# Fitting a nanobody to a helical face of a sigma factor

A binder at this site faces a mixed chemical problem: the helices present greasy side chains right beside charged ones, so covering the first means accommodating the second. The target is an RNA polymerase sigma factor from Alicyclobacillus, possibly a single domain of it, and the binder is a nanobody.

Target sequence: MDISMDAATATEHLFEQYKHEVYRYARYALGSSSEAEDVVQEVFIKVLRNWERFRGDSSPKTWLWTIVRSCIADRGRKRKRQRVEVEMNDNLDGYGSYHDTGTLEMEDSLRRLPQAHREVIVLRILQDWSVADTAQILDWSESKVKTTLHRAVTTLRKQMEDEEGRGSVHGLREH

Starting nanobody: QVQLQESGGGLVQPGGSLRLSCAASGTDSPIEWMGWYRQAPGKERELVASISDVGFTLYAESVEGRFTISRDNVKNTLYLQMNSLKPEDTAMYYCRDVMTDSWGQGTQVTVSS

Folding the sequences together gives this model.
């Protein structure tokens, strides 16, 4: 991506390329389709407004993810100040029924993780970011990315083994 | 460090099958998350499938139902069974230890008549 593009062109390019990844990242964190869609809109409004200030210290994709994380953090703070009850089953708001419980179990498992563990798994495993880029997005050292990913995978593994003990089917897809 | 070696690539007709293998060496540590990735000419590398040490799997939508990832913990080997191959599956296939960001050298899969 050419950082010399004007803001409108750069925003359109980033939107077309990353809108689905941004949506999924927000959904893993918030558990609500409507909030994730709102985050997508807020993110790309901020991209449009701030593109001219982007100095190219990182890739446009890495910079985009700092904005994504900021938008999600703002919503987390607002939810905490207004209400402590969790709307984890927001999918009952008319979004239809789910037929693939494996996908819902994956999202639920990720949401139950500590934030740092969820973020590093999503970036490193689900979205295939490098250690270096993940470190830049999270503002961590590369050593911390590697160590935290190991701990996050261990936590996820223990969580899924507990669910297997109850007879649950974990993340299985058709072969 | 961890060394990954892919094998099993080749030329196959559409509808055919191949089984890729990735042997891991240079470590006694458990490899907690491994995956297969592919890169076609002129395209970015993409995830094909990944698997954790307890069997949690992820598949790209384009290969779901046709490809099966598995692992053999005794041999420390990762497998990809590829069935119903299409010309679109033509790519260099790479094995990766996701935890350490270590990559193999790749094995070529070519699907053509």
């Amino acid at each position: 991506m050419d950082i010399s593009m004007d803001a409108a062109t750069a925003t359109e390019h980033l939107f077309e390329q990353y809108k689905h990844e941004v949506y999924r990242y927000a959904r893993y964190a918030l558990g609500s389709s409507s909030e994730a869609e709102d985050v997508v809109q807020e993110v790309f409004i901020k991209v449009l407004r701030n593109w001219e200030r982007f100095r190219g210290d990182s890739s446009p994709k890495t910079w985009l993810w700092t904005i994504v994380r900021s938008c999600i953090a703002d919503r987390g703070r607002k939810r905490k100040r207004q209400r402590v009850e969790v709307e984890m089953n927001d999918n009952l708001d008319g979004y239809g029924s789910y037929h693939d419980t494996g996908t819902l179990e994956m999202e639920d498992s990720l949401r139950r993780l500590p934030q740092a563990h969820r973020e590093v798994i999503v970036l490193r495993i689900l979205q295939d970011w490098s250690v270096a880029d993940t470190a830049q997005i999270l503002d961590w050292s590369e050593s911390k990315v590697k160590t935290t990913l190991h701990r996050a995978v261990t936590t996820l593994r223990k969580q899924m083994e507990d669910e297997e003990g109850r007879g649950s089917v974990h993340g299985l897809r058709e072969h | 460090q961890v060394q990954l070696q892919e094998s099993g690539g080749g030329l196959v007709q559409p509808g055919g099958s191949l089984r890729l293998s990735c042997a891991a060496s240079g470590t006694d540590s458990p490899i907690e998350w491994m995956g297969w990735y592919r890169q076609a000419p002129g395209k970015e590398r993409e995830l094909v499938a990944s698997i954790s040490d307890v069997g949690f799997t992820l598949y790209a939508e384009s290969v779901e139902g046709r490809f099966t990832i598995s692992r053999d913990n005794v041999k420390n080997t990762l497998y990809l069974q590829m069935n119903s191959l299409k010309p679109e599956d033509t790519a260099m296939y790479y094995c990766r230890d996701v935890m350490t960001d270590s990559w193999g050298q790749g094995t070529q899969v070519t699907v053509s008549s």

Residues are numbered sequentially along each chain, without an antibody numbering scheme. All structures and outcomes here are computed, with a model's assessment of the interface standing in for an experiment. Each variant puts one substitution into the template, meaning the best nanobody so far, and is compared with it.

## The CDR3 loop

With p.Asp101Gln, computed binding goes down. The binder's Asp101 rests against target Val131, whereas glutamine only grazes Val131 and Arg124. The nanobody shifts and picks up contacts elsewhere, including a hydrogen bond from its Tyr37 to the backbone of target Ile125, but these evidently do not compensate. The template keeps aspartate.

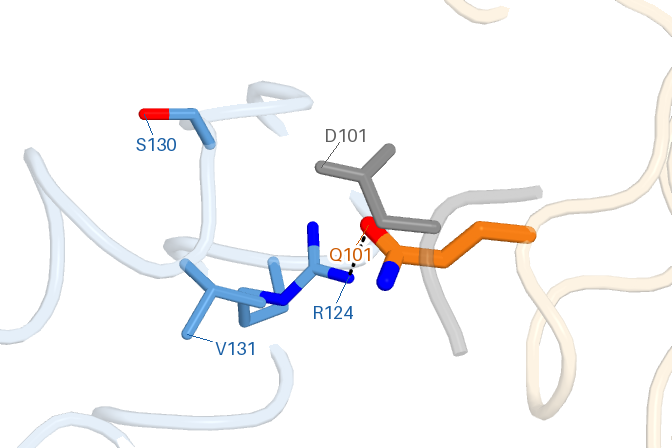
The p.Asp101Gln substitution near target Arg124, Ser130 and Val131, with the old side chain in gray, the new one in orange and target residues in blue. These views use one predicted model apiece and draw its polar contacts as dashes; the text goes by what most predictions agree on, which may be fewer bonds.

The substitution p.Met99Val leaves predicted affinity about level. Methionine lies against target Leu149, His150 and Val153, and the shorter valine reaches only the first two. In the adjusted pose the binder's Glu32 meets Val153, which may offset the loss. Methionine stays.

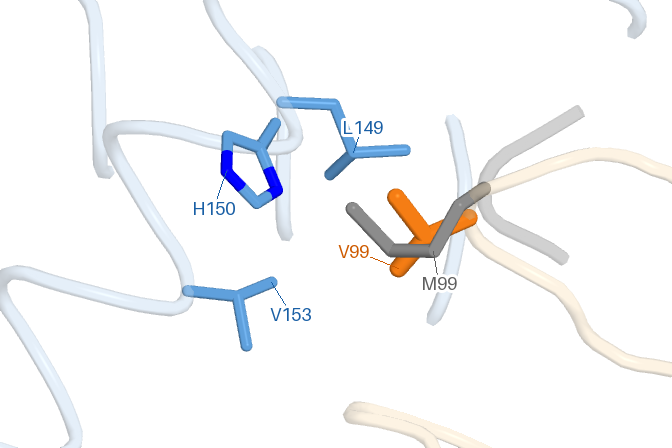
Position 99 in p.Met99Val, beside target Leu149, His150 and Val153.

Computed binding falls sharply with p.Asp101Phe. An aromatic ring might seem a natural partner for target Val131, which the aspartate touches, yet the model can no longer place the nanobody reliably. There are thus no trustworthy new contacts to interpret, and the ring is not adopted.

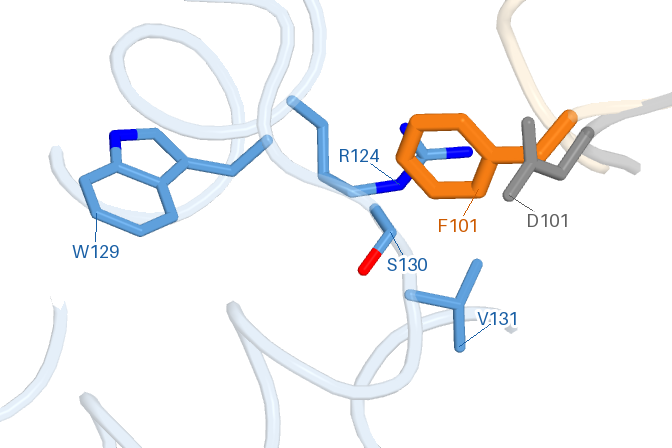
The p.Asp101Phe variant overlaid on the template's pose, with target Arg124, Trp129, Ser130 and Val131.

## Across the three binding loops

In CDR2, p.Val54Leu is expected to reduce affinity. Both side chains lean on target Arg157, whose long aliphatic stem offers a surface for packing. Leucine shifts the pose without finding another partner, so its extra bulk may simply fit less well. Valine is retained.

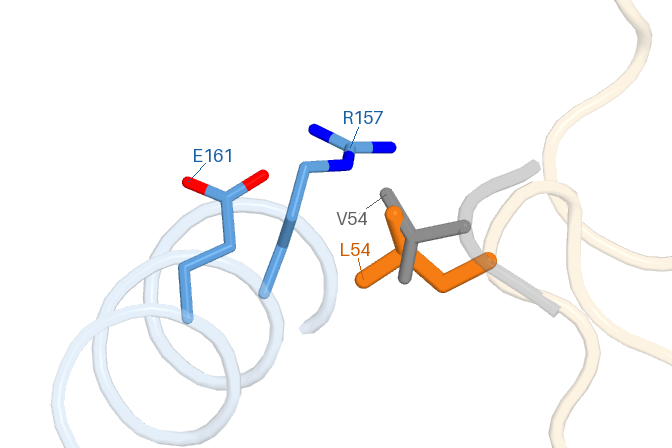
The p.Val54Leu substitution next to target Arg157 and Glu161.

In CDR1, p.Trp33Arg brings a large drop in computed binding. The binder's tryptophan covers a hydrophobic patch formed by target Ile125, Val153 and Leu156, and with arginine no dependable pose emerges. A flexible, charged side chain is probably a poor replacement for a broad ring on this surface, and the template is unchanged.

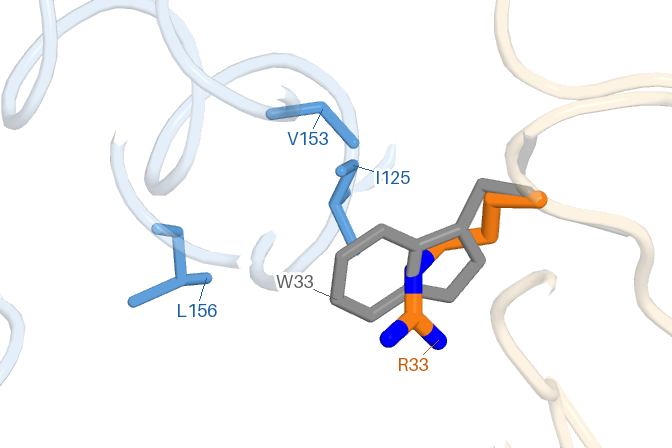
The p.Trp33Arg variant superimposed on the template's pose, with target Ile125, Val153 and Leu156.

The variant p.Asp53Trp is expected to reduce affinity greatly. The binder's Asp53 forms a salt bridge with target Arg157, while the tryptophan version has no convincing placement. Lost charge pairing, added bulk or both could be responsible. Aspartate remains.

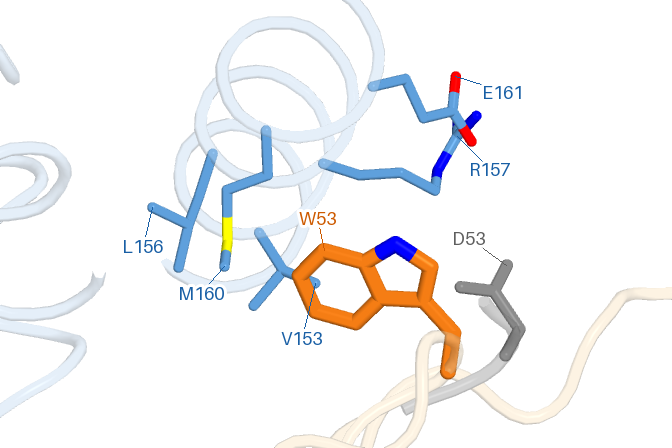
Position 53 in p.Asp53Trp, with target Val153, Leu156, Arg157, Met160 and Glu161.

Back in CDR3, p.Asp101Ala sends computed binding far down. Aspartate's contact with target Val131 gives way to an uncertain pose, so bulk alone cannot account for this position's sensitivity. Since glutamine costs less than alanine or phenylalanine, polarity may matter, although the contacts do not show why. Alanine is set aside.

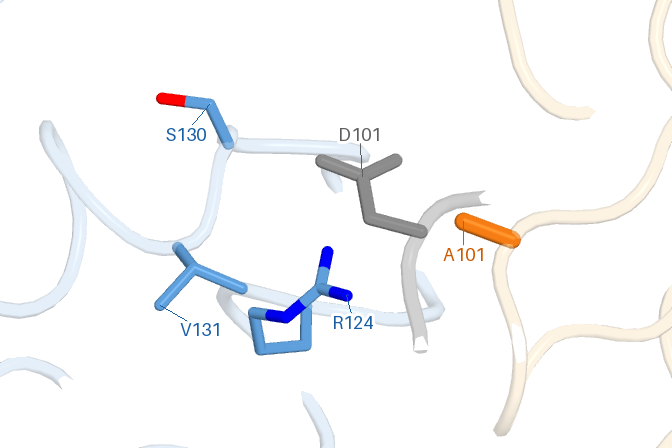
The p.Asp101Ala substitution near target Arg124, Ser130 and Val131.

For p.Trp33Glu, the expected loss of affinity is large. The ring that covers target Ile125, Val153 and Leu156 is gone, and the model settles on no reliable complex. Charges of either sign fare badly here, which suggests that the patch needs nonpolar cover. Tryptophan keeps its place.

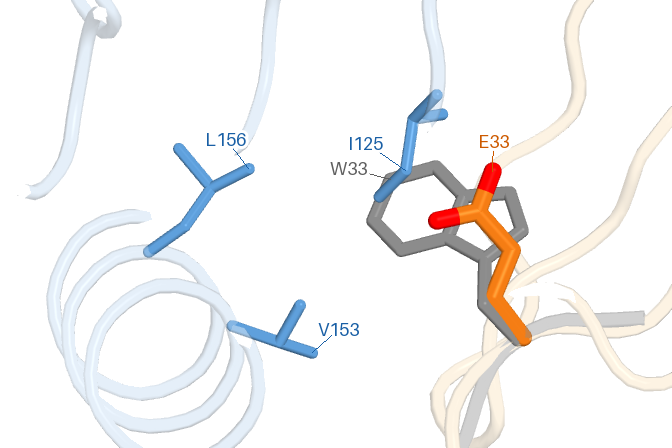
The p.Trp33Glu variant laid over the template's pose, with target Ile125, Val153 and Leu156.

## The CDR2 face

With p.Leu58Ile, computed binding goes up. Leucine touches target Leu126, and isoleucine, in a shifted pose, touches Ile125 as well. The two side chains are equally large and similarly greasy, so the gain may come from how the branch nearer the backbone seats this particular template. This variant becomes the template.

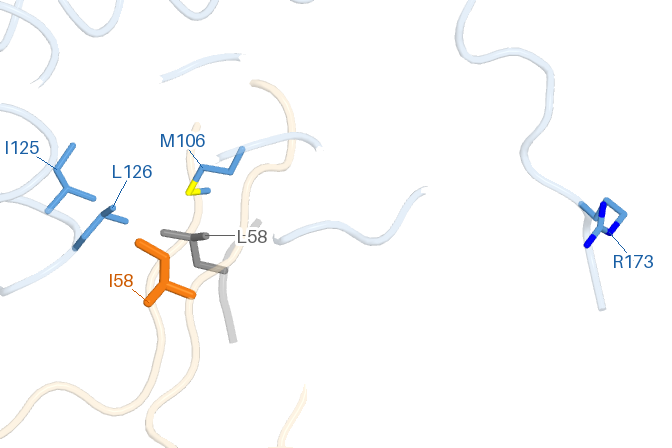
Position 58 in p.Leu58Ile, among target Met106, Ile125, Leu126 and Arg173.

The substitution p.Val54Phe is expected to enhance affinity. Valine reaches only target Arg157, but as the nanobody resettles, phenylalanine spreads across Leu156, Arg157 and Met160. A flat ring can plausibly cover both the arginine stem and its hydrophobic neighbours, which leucine did not manage in the earlier template. Phe54 is carried forward alongside Ile58.

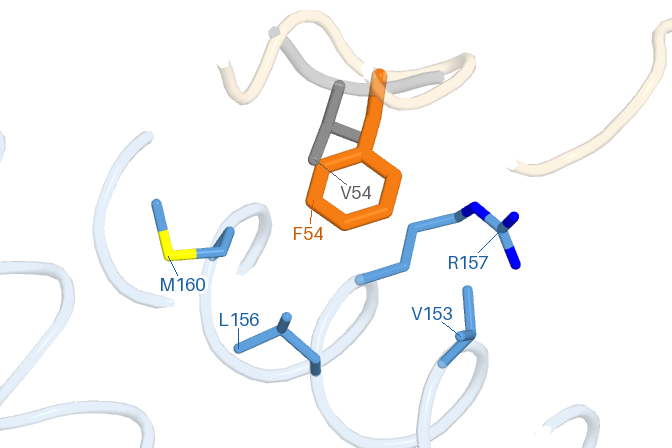
The p.Val54Phe substitution against target Val153, Leu156, Arg157 and Met160.

Computed binding holds roughly steady with p.Ser50Gln. The binder's serine only brushes target Ile125, whereas glutamine packs against it and hydrogen-bonds to its backbone, with some movement of the pose. A new hydrogen bond need not be a net gain, since a polar group gives up water to make it. Serine stays.

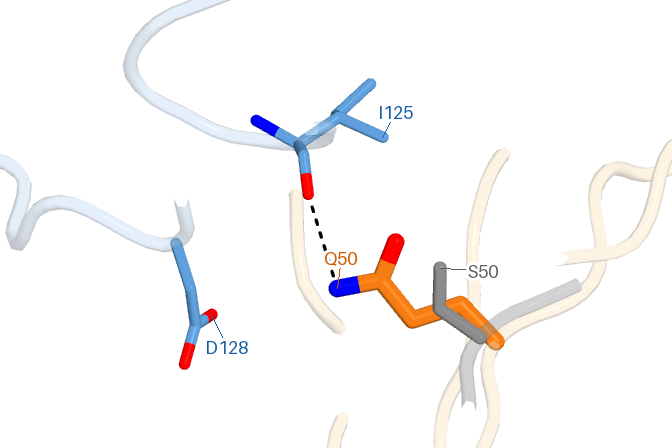
Position 50 in p.Ser50Gln, beside target Ile125 and Asp128.

With p.Phe54Arg, computed binding drops steeply. The ring's contacts with target Leu156, Arg157 and Met160 are replaced by no credible pose. Arginine would bring a positive charge close to Arg157 and cover the nonpolar residues poorly, and either could explain the result. The template keeps phenylalanine.

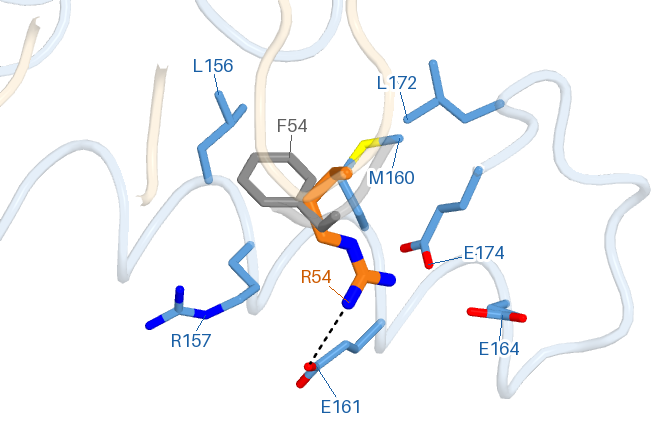
The p.Phe54Arg substitution, with target Leu156, Arg157, Met160, Glu161, Glu164, Leu172 and Glu174.

## Around target Arg124 and the adjoining hydrophobic surface

Computed binding rises with p.Arg96Asn in CDR3. The binder's Arg96 forms a salt bridge with target Asp128 in the starting design, but in the current template its only notable interaction is its closeness to the like-charged target Arg124. Asparagine makes no consistent target contact, so relief of repulsion is the likely benefit. Elsewhere, binder Glu44 gains a hydrogen bond to target Tyr18, while binder Leu47 and Phe56 meet target Leu126 and Leu110, respectively. Asn96 joins the template.

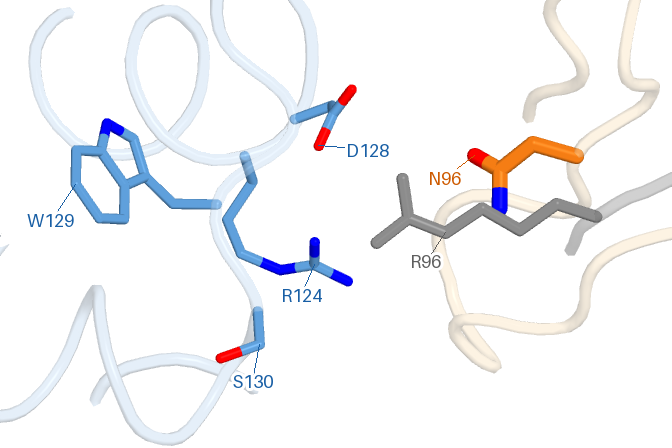
Position 96 in p.Arg96Asn, near target Arg124, Asp128, Trp129 and Ser130.

The variant p.Ser50Thr makes little difference to predicted affinity. Threonine's extra methyl group turns a glancing touch on target Ile125 into proper packing. As with glutamine, closer contact from this position brings no clear return, and serine is kept.

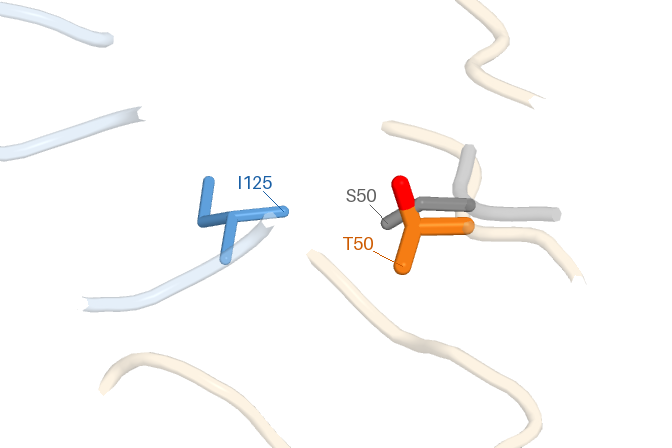
The p.Ser50Thr substitution beside target Ile125.

Predicted affinity is essentially unchanged by p.Val98Thr. Both residues pack against target Ile125 and make a backbone hydrogen bond with Arg124. Threonine has nearly the shape of valine, and a main-chain bond does not need a particular side chain, which probably explains the tolerance. Valine remains.

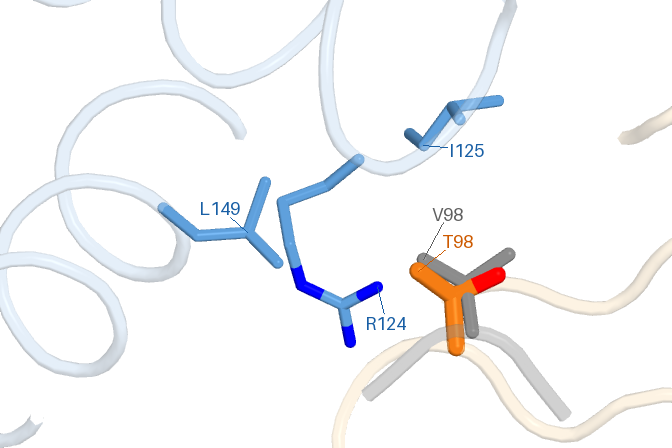
Position 98 in p.Val98Thr, with target Arg124, Ile125 and Leu149.

The substitution p.Phe54Gln is expected to reduce affinity markedly. In this template the ring spans target Val153, Leu156, Arg157 and Met160, while glutamine retains only Arg157. Binder Phe56 also loses target Leu110, and new CDR3 contacts with target Arg124 and Val131 do not make up the difference. Because glutamine is neutral, lost hydrophobic cover appears costly even without charge repulsion. Phe54 stays.

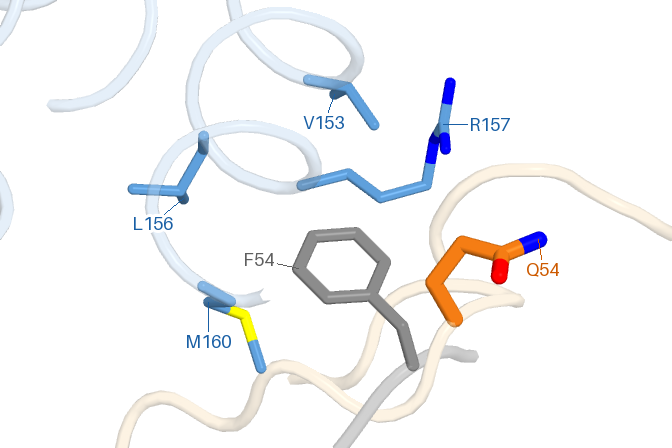
The p.Phe54Gln substitution facing target Val153, Leu156, Arg157 and Met160.

The reversion p.Ile58Leu leaves computed binding much the same. Either side chain now rests on target Met106 and Leu126, and with leucine the binder's Glu64 loses its contact with the like-charged target Asp100. Isoleucine's earlier advantage therefore seems to depend on the surrounding residues and pose. The template retains Ile58.

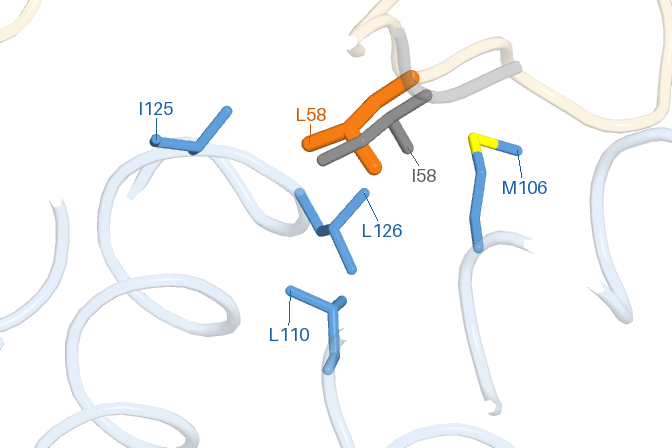
Position 58 in p.Ile58Leu, among target Met106, Leu110, Ile125 and Leu126.

## The whole interface

The best design overall is p.Val54Phe/p.Leu58Ile/p.Arg96Asn. Its computed binding is far above that of the starting nanobody, and its interface is modelled with confidence.

Final nanobody: QVQLQESGGGLVQPGGSLRLSCAASGTDSPIEWMGWYRQAPGKERELVASISDFGFTIYAESVEGRFTISRDNVKNTLYLQMNSLKPEDTAMYYCNDVMTDSWGQGTQVTVSS

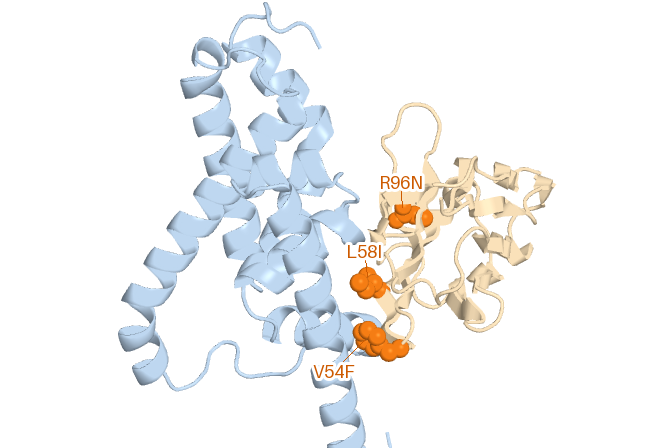
The final complex, with the target in pale blue, the binder in pale orange and the side chains that differ from the start as orange spheres.

The predictions favor broad aromatic cover of the target's hydrophobic surface. Binder Trp33 lies over target Ile125, Val153 and Leu156, and binder Phe54 spans target Val153, Leu156, Arg157 and Met160. The binder's Phe56, never varied, extends this cover toward target Met106 and Leu110. Position 58 suits a branched aliphatic residue against target Leu126, with isoleucine and leucine comparable in the final setting.

Around this core, the model favors neutral asparagine over arginine at binder position 96, near target Arg124. It also favors keeping Asp53 and Asp101, although neither makes a steady contact in the final complex. Binder positions 50, 98 and 99 tolerate the substitutions tried without gaining from them. The framework adds untested salt bridges, from binder Glu44, Arg45 and Glu61 to target Lys61, Asp128 and Arg27, respectively.

The choices that the predictions disfavor are a charge at binder position 33, leucine or a polar side chain at 54, tryptophan at 53 and, most strongly among those tried at 101, a nonpolar residue.